Target, a cytoplasmic protein from Salmonella: MEEVNSEFTIVVESDLDKYELIDFLSQGIPDIIKVNSLYLRYENTMITIERNYDWNPKLINVNDGWLYYKYELTVFSMENTSYEYQYELANKIMNALREAGYLAESIW

Starting nanobody: QLQLVESGGGLVQAGGSMRLSCAASRNIYYAAVGWHRQAPGKQRELVAKIHGRRASYADSVKGRFTISRDNTKNTVYLQMNSLKVEDTAVYYCAAYDYFEDQDYWGQGTQVTVSS

Predicted structure:
Amino acid sequence: MEEVNSEFTIVVESDLDKYELIDFLSQGIPDIIKVNSLYLRYENTMITIERNYDWNPKLINVNDGWLYYKYELTVFSMENTSYEYQYELANKIMNALREAGYLAESIW
Amino acid sequence: QLQLVESGGGLVQAGGSMRLSCAASRNIYYAAVGWHRQAPGKQRELVAKIHGRRASYADSVKGRFTISRDNTKNTVYLQMNSLKVEDTAVYYCAAYDYFEDQDYWGQGTQVTVSS
Repeated sequence: MEEVNSEFTIVVESDLDKYELIDFLSQGIPDIIKVNSLYLRYENTMITIERNYDWNPKLINVNDGWLYYKYELTVFSMENTSYEYQYELANKIMNALREAGYLAESIW
Repeated sequence: QLQLVESGGGLVQAGGSMRLSCAASRNIYYAAVGWHRQAPGKQRELVAKIHGRRASYADSVKGRFTISRDNTKNTVYLQMNSLKVEDTAVYYCAAYDYFEDQDYWGQGTQVTVSS
């Protein structure tokens, strides 16, 4: 069965530009490696960052405001990983972002 | 090095439906993929984008167009429903490859909506 549960998204609202956000994540989370200026890796999981086409700073605090956050981190597992593994990775990323004061939500 | 080939365009009556396909020469699952269109005398505009599982749409096509992806075929689709004469344009597939930091474009496919 082809499951999409090996992929999840973290949406984040941050004043950082994309390259600063990449550096923040690679420097602030153990074992996250910047592969180049464009994407990150955690073991056999790839993390890419894209601007949200629907970004709207006026709506980030409304109900479902996460739909309008500036960045989408797409997390792709390249091998079979457990749900608990992926949930733990999501928490590491979300904790780092939230401790820095950024709004963040995980979407499964 | 990545080749994108659009297909599925043609003539359709207003209110009709059409599906465009964008076949990639290699795996593009990790790419951000978009459909753009350009009507005569107009600037090219993004109409739909997919990155990972998230899709977004221009206001003019929301609720009528759906972008989707079949990674086993390296193909991205644009399902266009409730077509209007103003949807007439050349539709282009574009992919941004994060590994190469490079945009790739297809040749375009004509969509003509007759009243």

The site lay across several target strands and their neighbouring loops, mixing hydrophobic residues (Leu38, Met46, Phe76) with acidic ones (Glu7, Glu50, Glu72). All structures and binding effects here are predictions, not measurements, and may be mistaken. Numbering is sequential along each chain. Each round edited the best nanobody so far, called the template.

Round 1 changed tyrosine 96 to valine, and the modelled interface improved. Both side chains only grazed target Leu38, but nearby in CDR3, binder Tyr98 gained a backbone hydrogen bond to target Asn36 and contact with Met46. The smaller residue may have let the loop settle. This variant became the template.

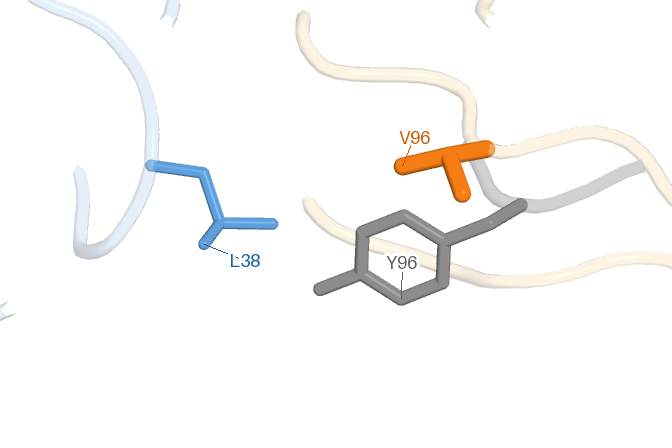
Tyrosine 96 to valine beside target Leu38, with the old side chain gray, the new one orange and the target blue. The close-ups each come from a single predicted structure, whose polar contacts are dashed; some don't hold up in repeat predictions, and the text doesn't count them.

Round 2 combined tyrosine 29 to arginine with valine 96 to histidine. The modelled interface improved again, and both edits were kept. In CDR1, position 29 traded contact with target Phe76 for a hydrogen bond to the backbone of Asn5, while binder His96 rested more fully against target Leu38. Either edit could have been responsible.

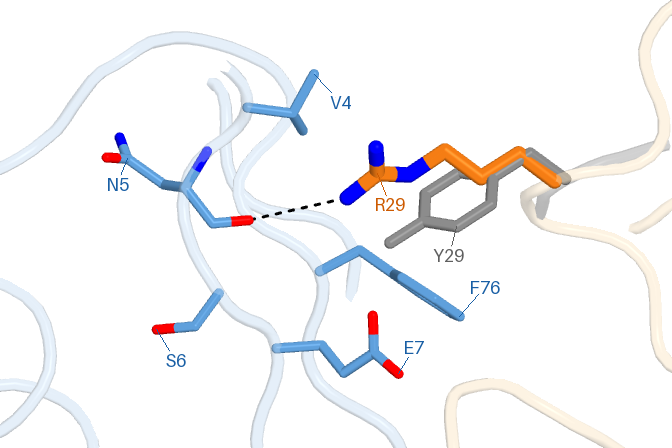
Tyrosine 29 to arginine, with target Asn5, Glu7 and Phe76.

In round 3, serine 56 to threonine left the modelled interface essentially unchanged. Either residue at this CDR2 position lay against target Tyr53, so the extra methyl group apparently added little. The template kept serine.

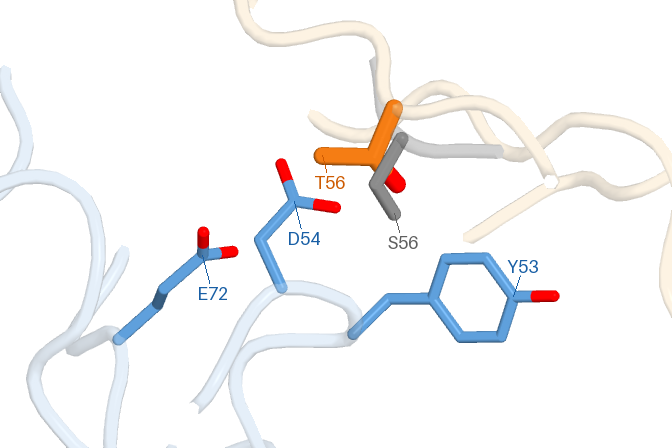
Serine 56 to threonine, near target Tyr53, Asp54 and Glu72.

Round 4 tried arginine 53 to tyrosine and aspartate 101 to threonine, and the modelled interface deteriorated sharply. Position 53 stayed against target Glu7 but lost a hydrogen bond to its backbone, along with a positive charge suited to that acidic neighbour. Position 101 exchanged packing on target Asn36 and a hydrogen bond to Ser37 for a hydrogen bond to Asn36. Neither edit was kept.

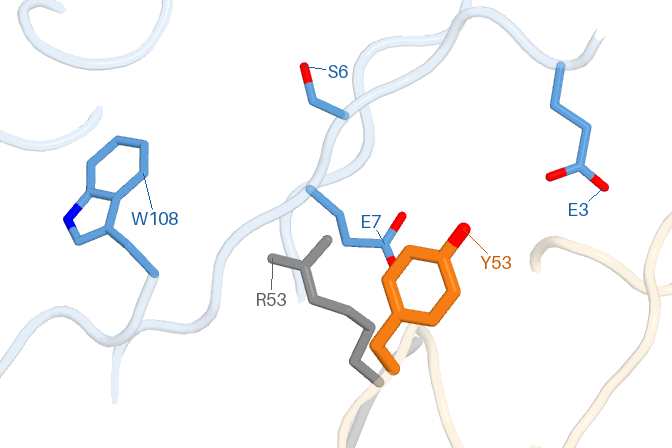
Arginine 53 to tyrosine, with target Glu7 and Trp108.

With histidine 51 to arginine and arginine 54 to lysine in round 5, the modelled interface deteriorated. Binder Arg51 made new polar contacts but no longer packed against target Phe76, while binder Lys54 reached target Asn52 and Asp54 as well as Glu72. Binder Lys49 lost its salt bridge to target Glu50. The added bonds may not have repaid these losses, and the template stood.

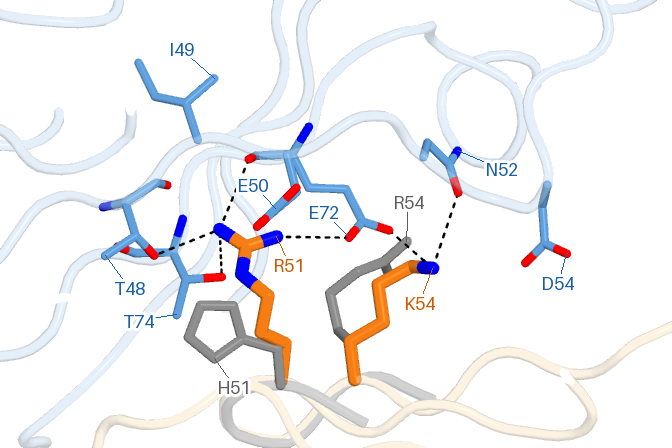
Histidine 51 to arginine and arginine 54 to lysine, among target Glu50, Asp54, Glu72 and Thr74.

Round 6 brought tyrosine 30 to tryptophan, tyrosine 57 to aspartate and alanine 58 to lysine. The modelled interface deteriorated severely, and the nanobody could not be placed reliably. Binder Tyr30 had covered target Met46, Phe76 and Met78, and binder Ala58 had sat against target Tyr53. Larger residues may have fitted poorly at either spot.

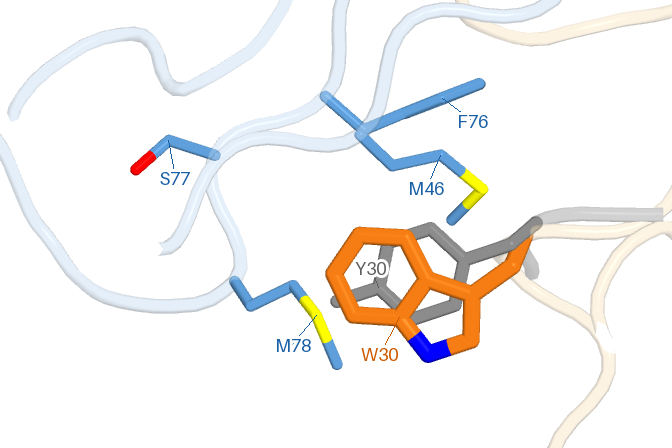
Tyrosine 30 to tryptophan, by target Met46, Phe76 and Met78.

Round 7 brought alanine 32 to tyrosine, arginine 54 to lysine and tyrosine 57 to alanine. The modelled interface improved, and all three entered the template. Binder Tyr32 leaned on target Glu50, which alanine had scarcely reached. Binder Lys54 kept the salt bridge to target Glu72, added one to Asp54 and hydrogen-bonded to Asn52, a good chemical match for this acidic corner. Position 57 stayed peripheral. Binder Lys49 and His51 shifted their bonds from target Glu50 to Glu72 and Thr48, respectively. Lys54 had made the same contacts in round 5, so they alone did not ensure a gain.

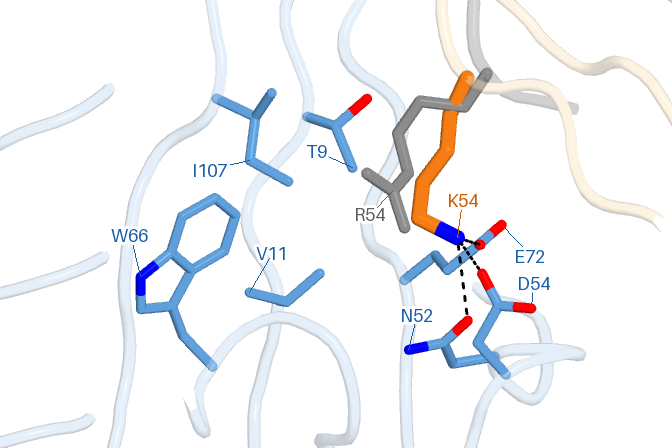
Arginine 54 to lysine, with target Thr9, Asn52, Asp54 and Glu72.

After alanine 57 to tyrosine and tyrosine 98 to arginine in round 8, the modelled interface deteriorated greatly, leaving no dependable pose. Earlier templates had tolerated Tyr57, so suspicion fell on position 98. Its ring had lain among target Leu38, Tyr39, Met46, Thr48 and Glu50, a partly hydrophobic surface that probably suited arginine poorly.

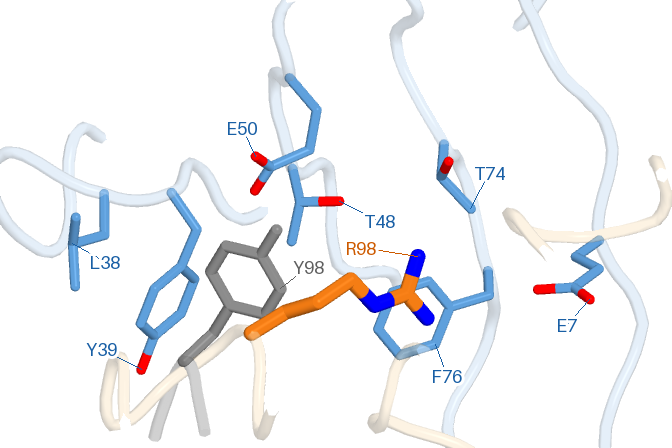
Tyrosine 98 to arginine, near target Leu38, Tyr39, Thr48 and Glu50.

Round 9 changed tyrosine 30 to asparagine, glycine 52 to leucine and lysine 54 to arginine, and the modelled interface deteriorated badly. No trustworthy placement emerged. Asparagine removed an aromatic surface, leucine may have crowded target Glu7, Thr74 and Phe76, and arginine undid a retained edit, but their effects could not be separated.

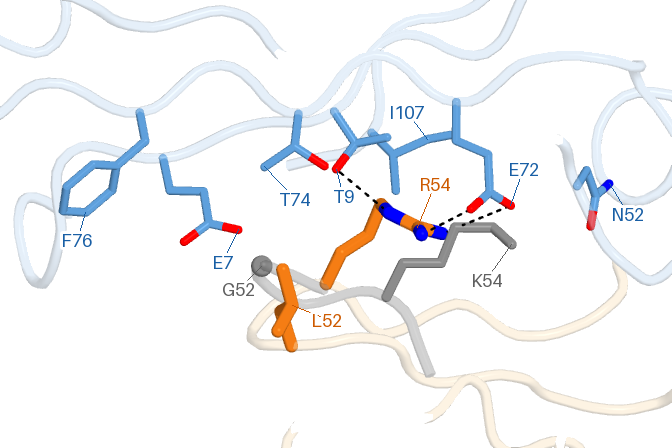
Lysine 54 to arginine and glycine 52 to leucine, with target Glu7, Glu72, Thr74 and Phe76.

Histidine 51 to leucine, serine 56 to threonine and tyrosine 98 to phenylalanine made up round 10. The modelled interface deteriorated steeply, and the pose became uncertain. The edits removed the groups through which binder His51 and Tyr98 had hydrogen-bonded to target Thr48 and Glu50. That seemed a likelier cause than Thr56, which had been neutral on an earlier template.

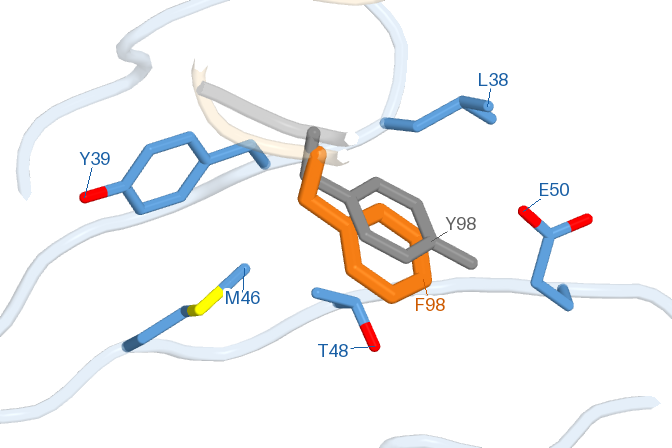
Tyrosine 98 to phenylalanine, laid onto the earlier pose beside target Leu38, Thr48 and Glu50.

Round 11 paired lysine 54 to tyrosine with alanine 57 to tyrosine, and the modelled interface deteriorated sharply. Binder Tyr54 still touched target Glu72, but both salt bridges and the hydrogen bond to Asn52 were gone, suggesting that positive charge mattered here. Position 57 remained marginal, while binder Ser56 lost its contacts with target Tyr53 and Asp54.

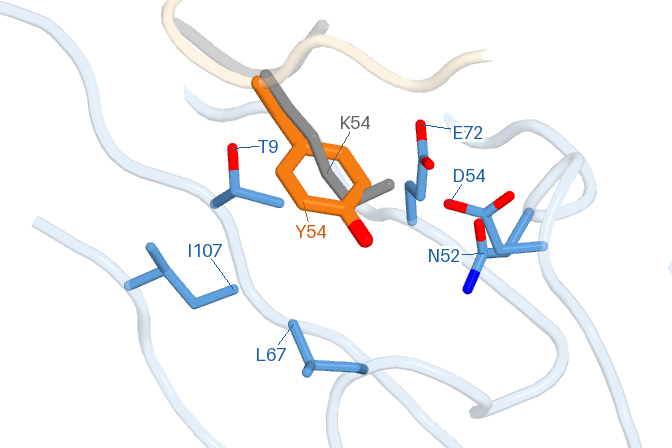
Lysine 54 to tyrosine, near target Asn52, Asp54 and Glu72.

In round 12 the edits were histidine 51 to tyrosine, glycine 52 to serine and phenylalanine 99 to arginine. The modelled interface deteriorated so far that no pose was convincing. Binder Phe99 had nestled against target Tyr39, Met46 and Met78, an unlikely home for a charge, and the two larger CDR2 residues may also have lacked room.

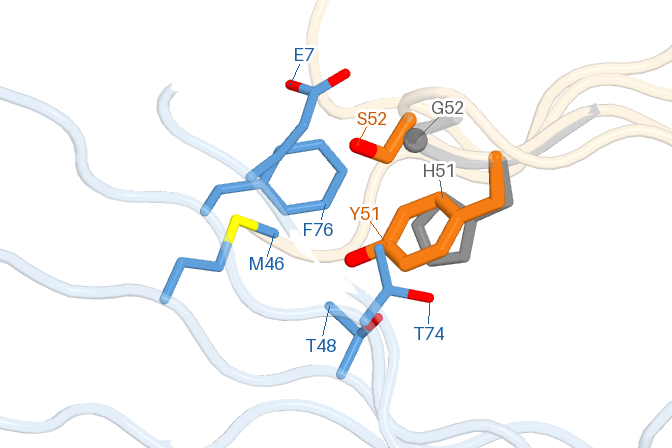
Histidine 51 to tyrosine and glycine 52 to serine, laid onto the earlier pose by target Thr48, Thr74 and Phe76.

Round 13 took tyrosine 30 to valine, histidine 51 to leucine and serine 56 to valine. The modelled interface deteriorated severely, and the nanobody docked differently. Binder Val30 had no stable partner, Leu51 met target Thr9, Glu72 and Ile107, and binder Val56 met target Trp66. These contacts apparently made poor substitutes for the original ones.

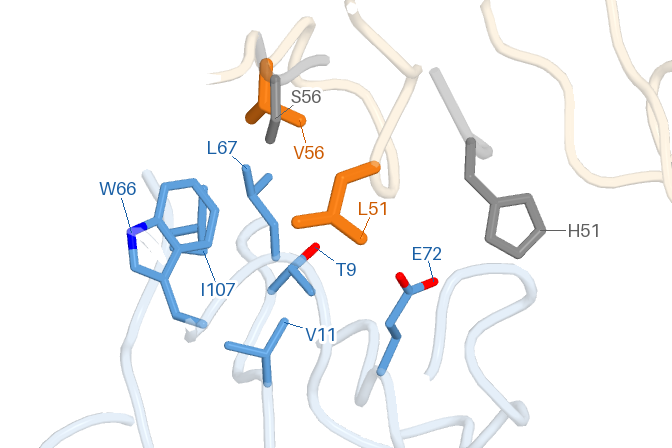
Histidine 51 to leucine and serine 56 to valine, with the old binder laid onto the new pose near target Thr9, Trp66, Glu72 and Ile107.

When round 14 changed arginine 53 to glycine and tyrosine 98 to histidine, the modelled interface deteriorated greatly. With no reliable pose, the cause could only be inferred. Glycine removed the side chain that had lain along target Glu7, and histidine offered a smaller, more polar ring to target Leu38 and Met46.

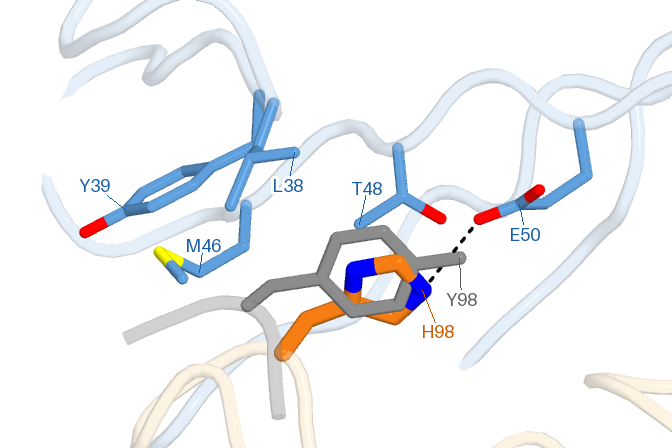
Tyrosine 98 to histidine, among target Leu38, Tyr39, Met46 and Glu50.

Round 15 tested tyrosine 98 to phenylalanine alone, and the modelled interface deteriorated. The ring still met target Leu38, Met46 and Thr48, and the backbone bond to Asn36 survived. However, the hydrogen bond to target Glu50 disappeared, as did packing on Glu50 and Tyr39. Binder His51 switched its hydrogen bond from target Thr48 to Glu50, which apparently did not make up for the missing hydroxyl.

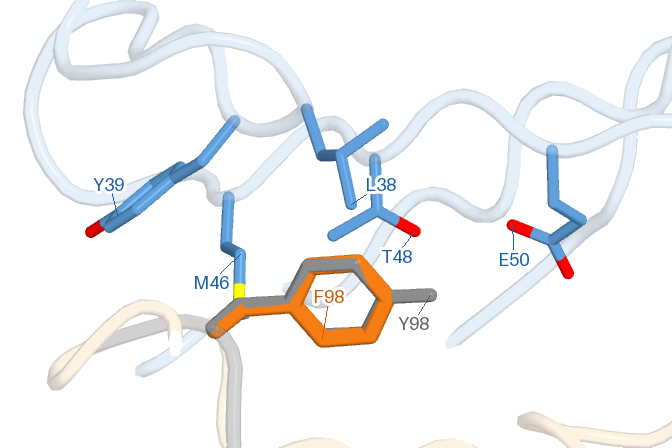
Tyrosine 98 to phenylalanine, with target Leu38, Tyr39, Met46, Thr48 and Glu50.

Round 16 combined tyrosine 30 to tryptophan, serine 56 to glycine and aspartate 101 to glutamate. The modelled interface deteriorated badly, with no credible placement. As in round 6, tryptophan may have been too bulky, though it was never tried alone. The other edits put contacts with target Tyr53, Asp54 and Asn36 at risk.

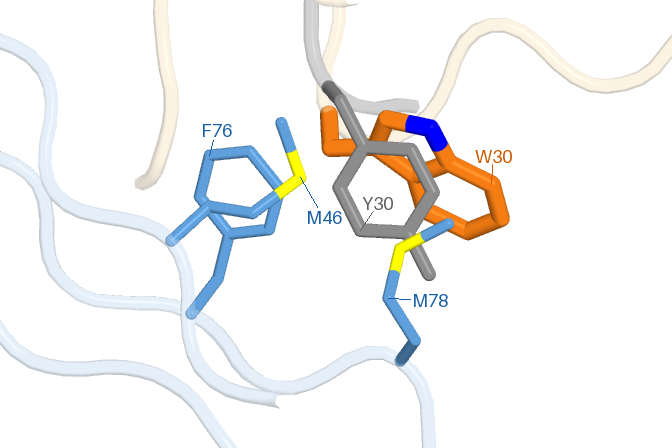
Tyrosine 30 to tryptophan, beside target Met46, Phe76 and Met78.

With tyrosine 30 to glutamate and phenylalanine 99 to methionine in round 17, the modelled interface deteriorated steeply. Both new residues still touched target Met46, but neither reached Met78, and binder His51 lost contact with target Phe76. Flexible chains, one of them charged, probably covered this hydrophobic patch less well than two rings.

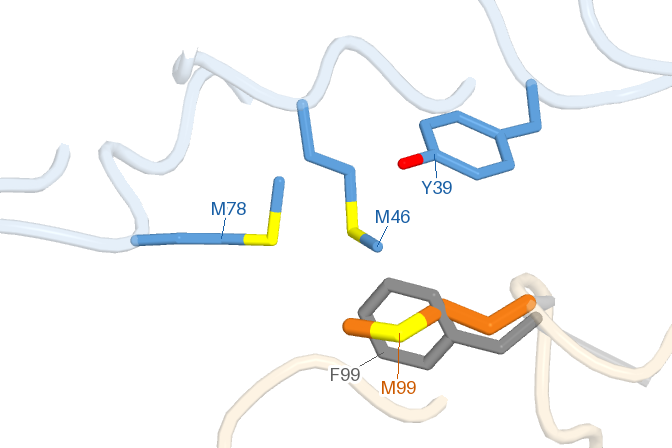
Phenylalanine 99 to methionine, with target Tyr39, Met46 and Met78.

Round 18 changed only tyrosine 30 to glutamine, and the modelled interface deteriorated sharply. Glutamine kept contact with target Met46 and Phe76 but not Met78. Binder His51 again left target Phef76's neighbourhood of contact, and binder Leu46 lost a backbone hydrogen bond to target Tyr53. Even an uncharged replacement was costly, suggesting that the ring mattered and also steadied other contacts.

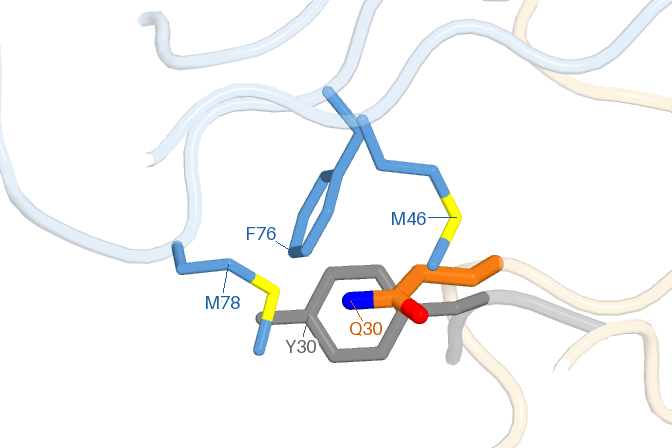
Tyrosine 30 to glutamine, near target Met46, Phe76 and Met78.

The best design overall was the round 7 template: QLQLVESGGGLVQAGGSMRLSCAASRNIRYAYVGWHRQAPGKQRELVAKIHGRKASAADSVKGRFTISRDNTKNTVYLQMNSLKVEDTAVYYCAAHDYFEDQDYWGQGTQVTVSS

It differed from the start by carrying Arg29, Tyr32, Lys54, Ala57 and His96. Its modelled interface was greatly improved and was predicted with confidence.

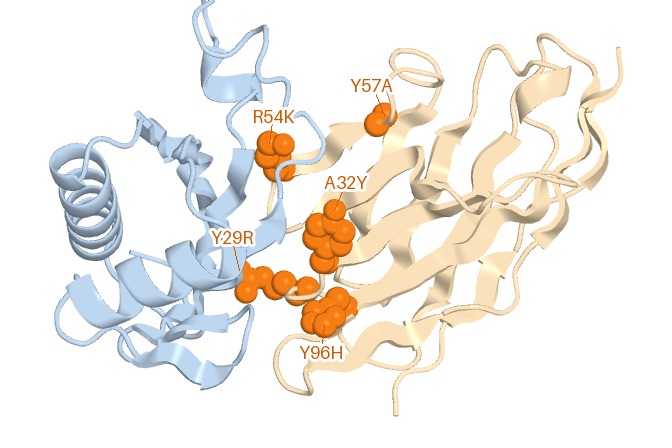
The final complex, with the target pale blue, the binder pale orange and side chains that differ from the start as orange spheres.

Against this target, the predictions favored an aromatic core of binder Tyr30, Tyr98 and Phe99, covering target Leu38, Tyr39, Met46, Phe76 and Met78. Single edits supported both tyrosines, including the hydroxyl that Tyr98 offered to target Glu50. On the weaker evidence of combined edits, they favored histidine at binder position 51, lysine at 54 for target Asp54 and Glu72, and arginines at 29 and 53 near target Glu7. Binder Tyr32 and His96 added packing, and position 56 accepted a small hydroxyl-bearing side chain. The predictions argued against tyrosine at 96, swapping the core rings for charged or flexible chains, enlarging binder Tyr30 or Gly52, and removing positive charge from CDR2.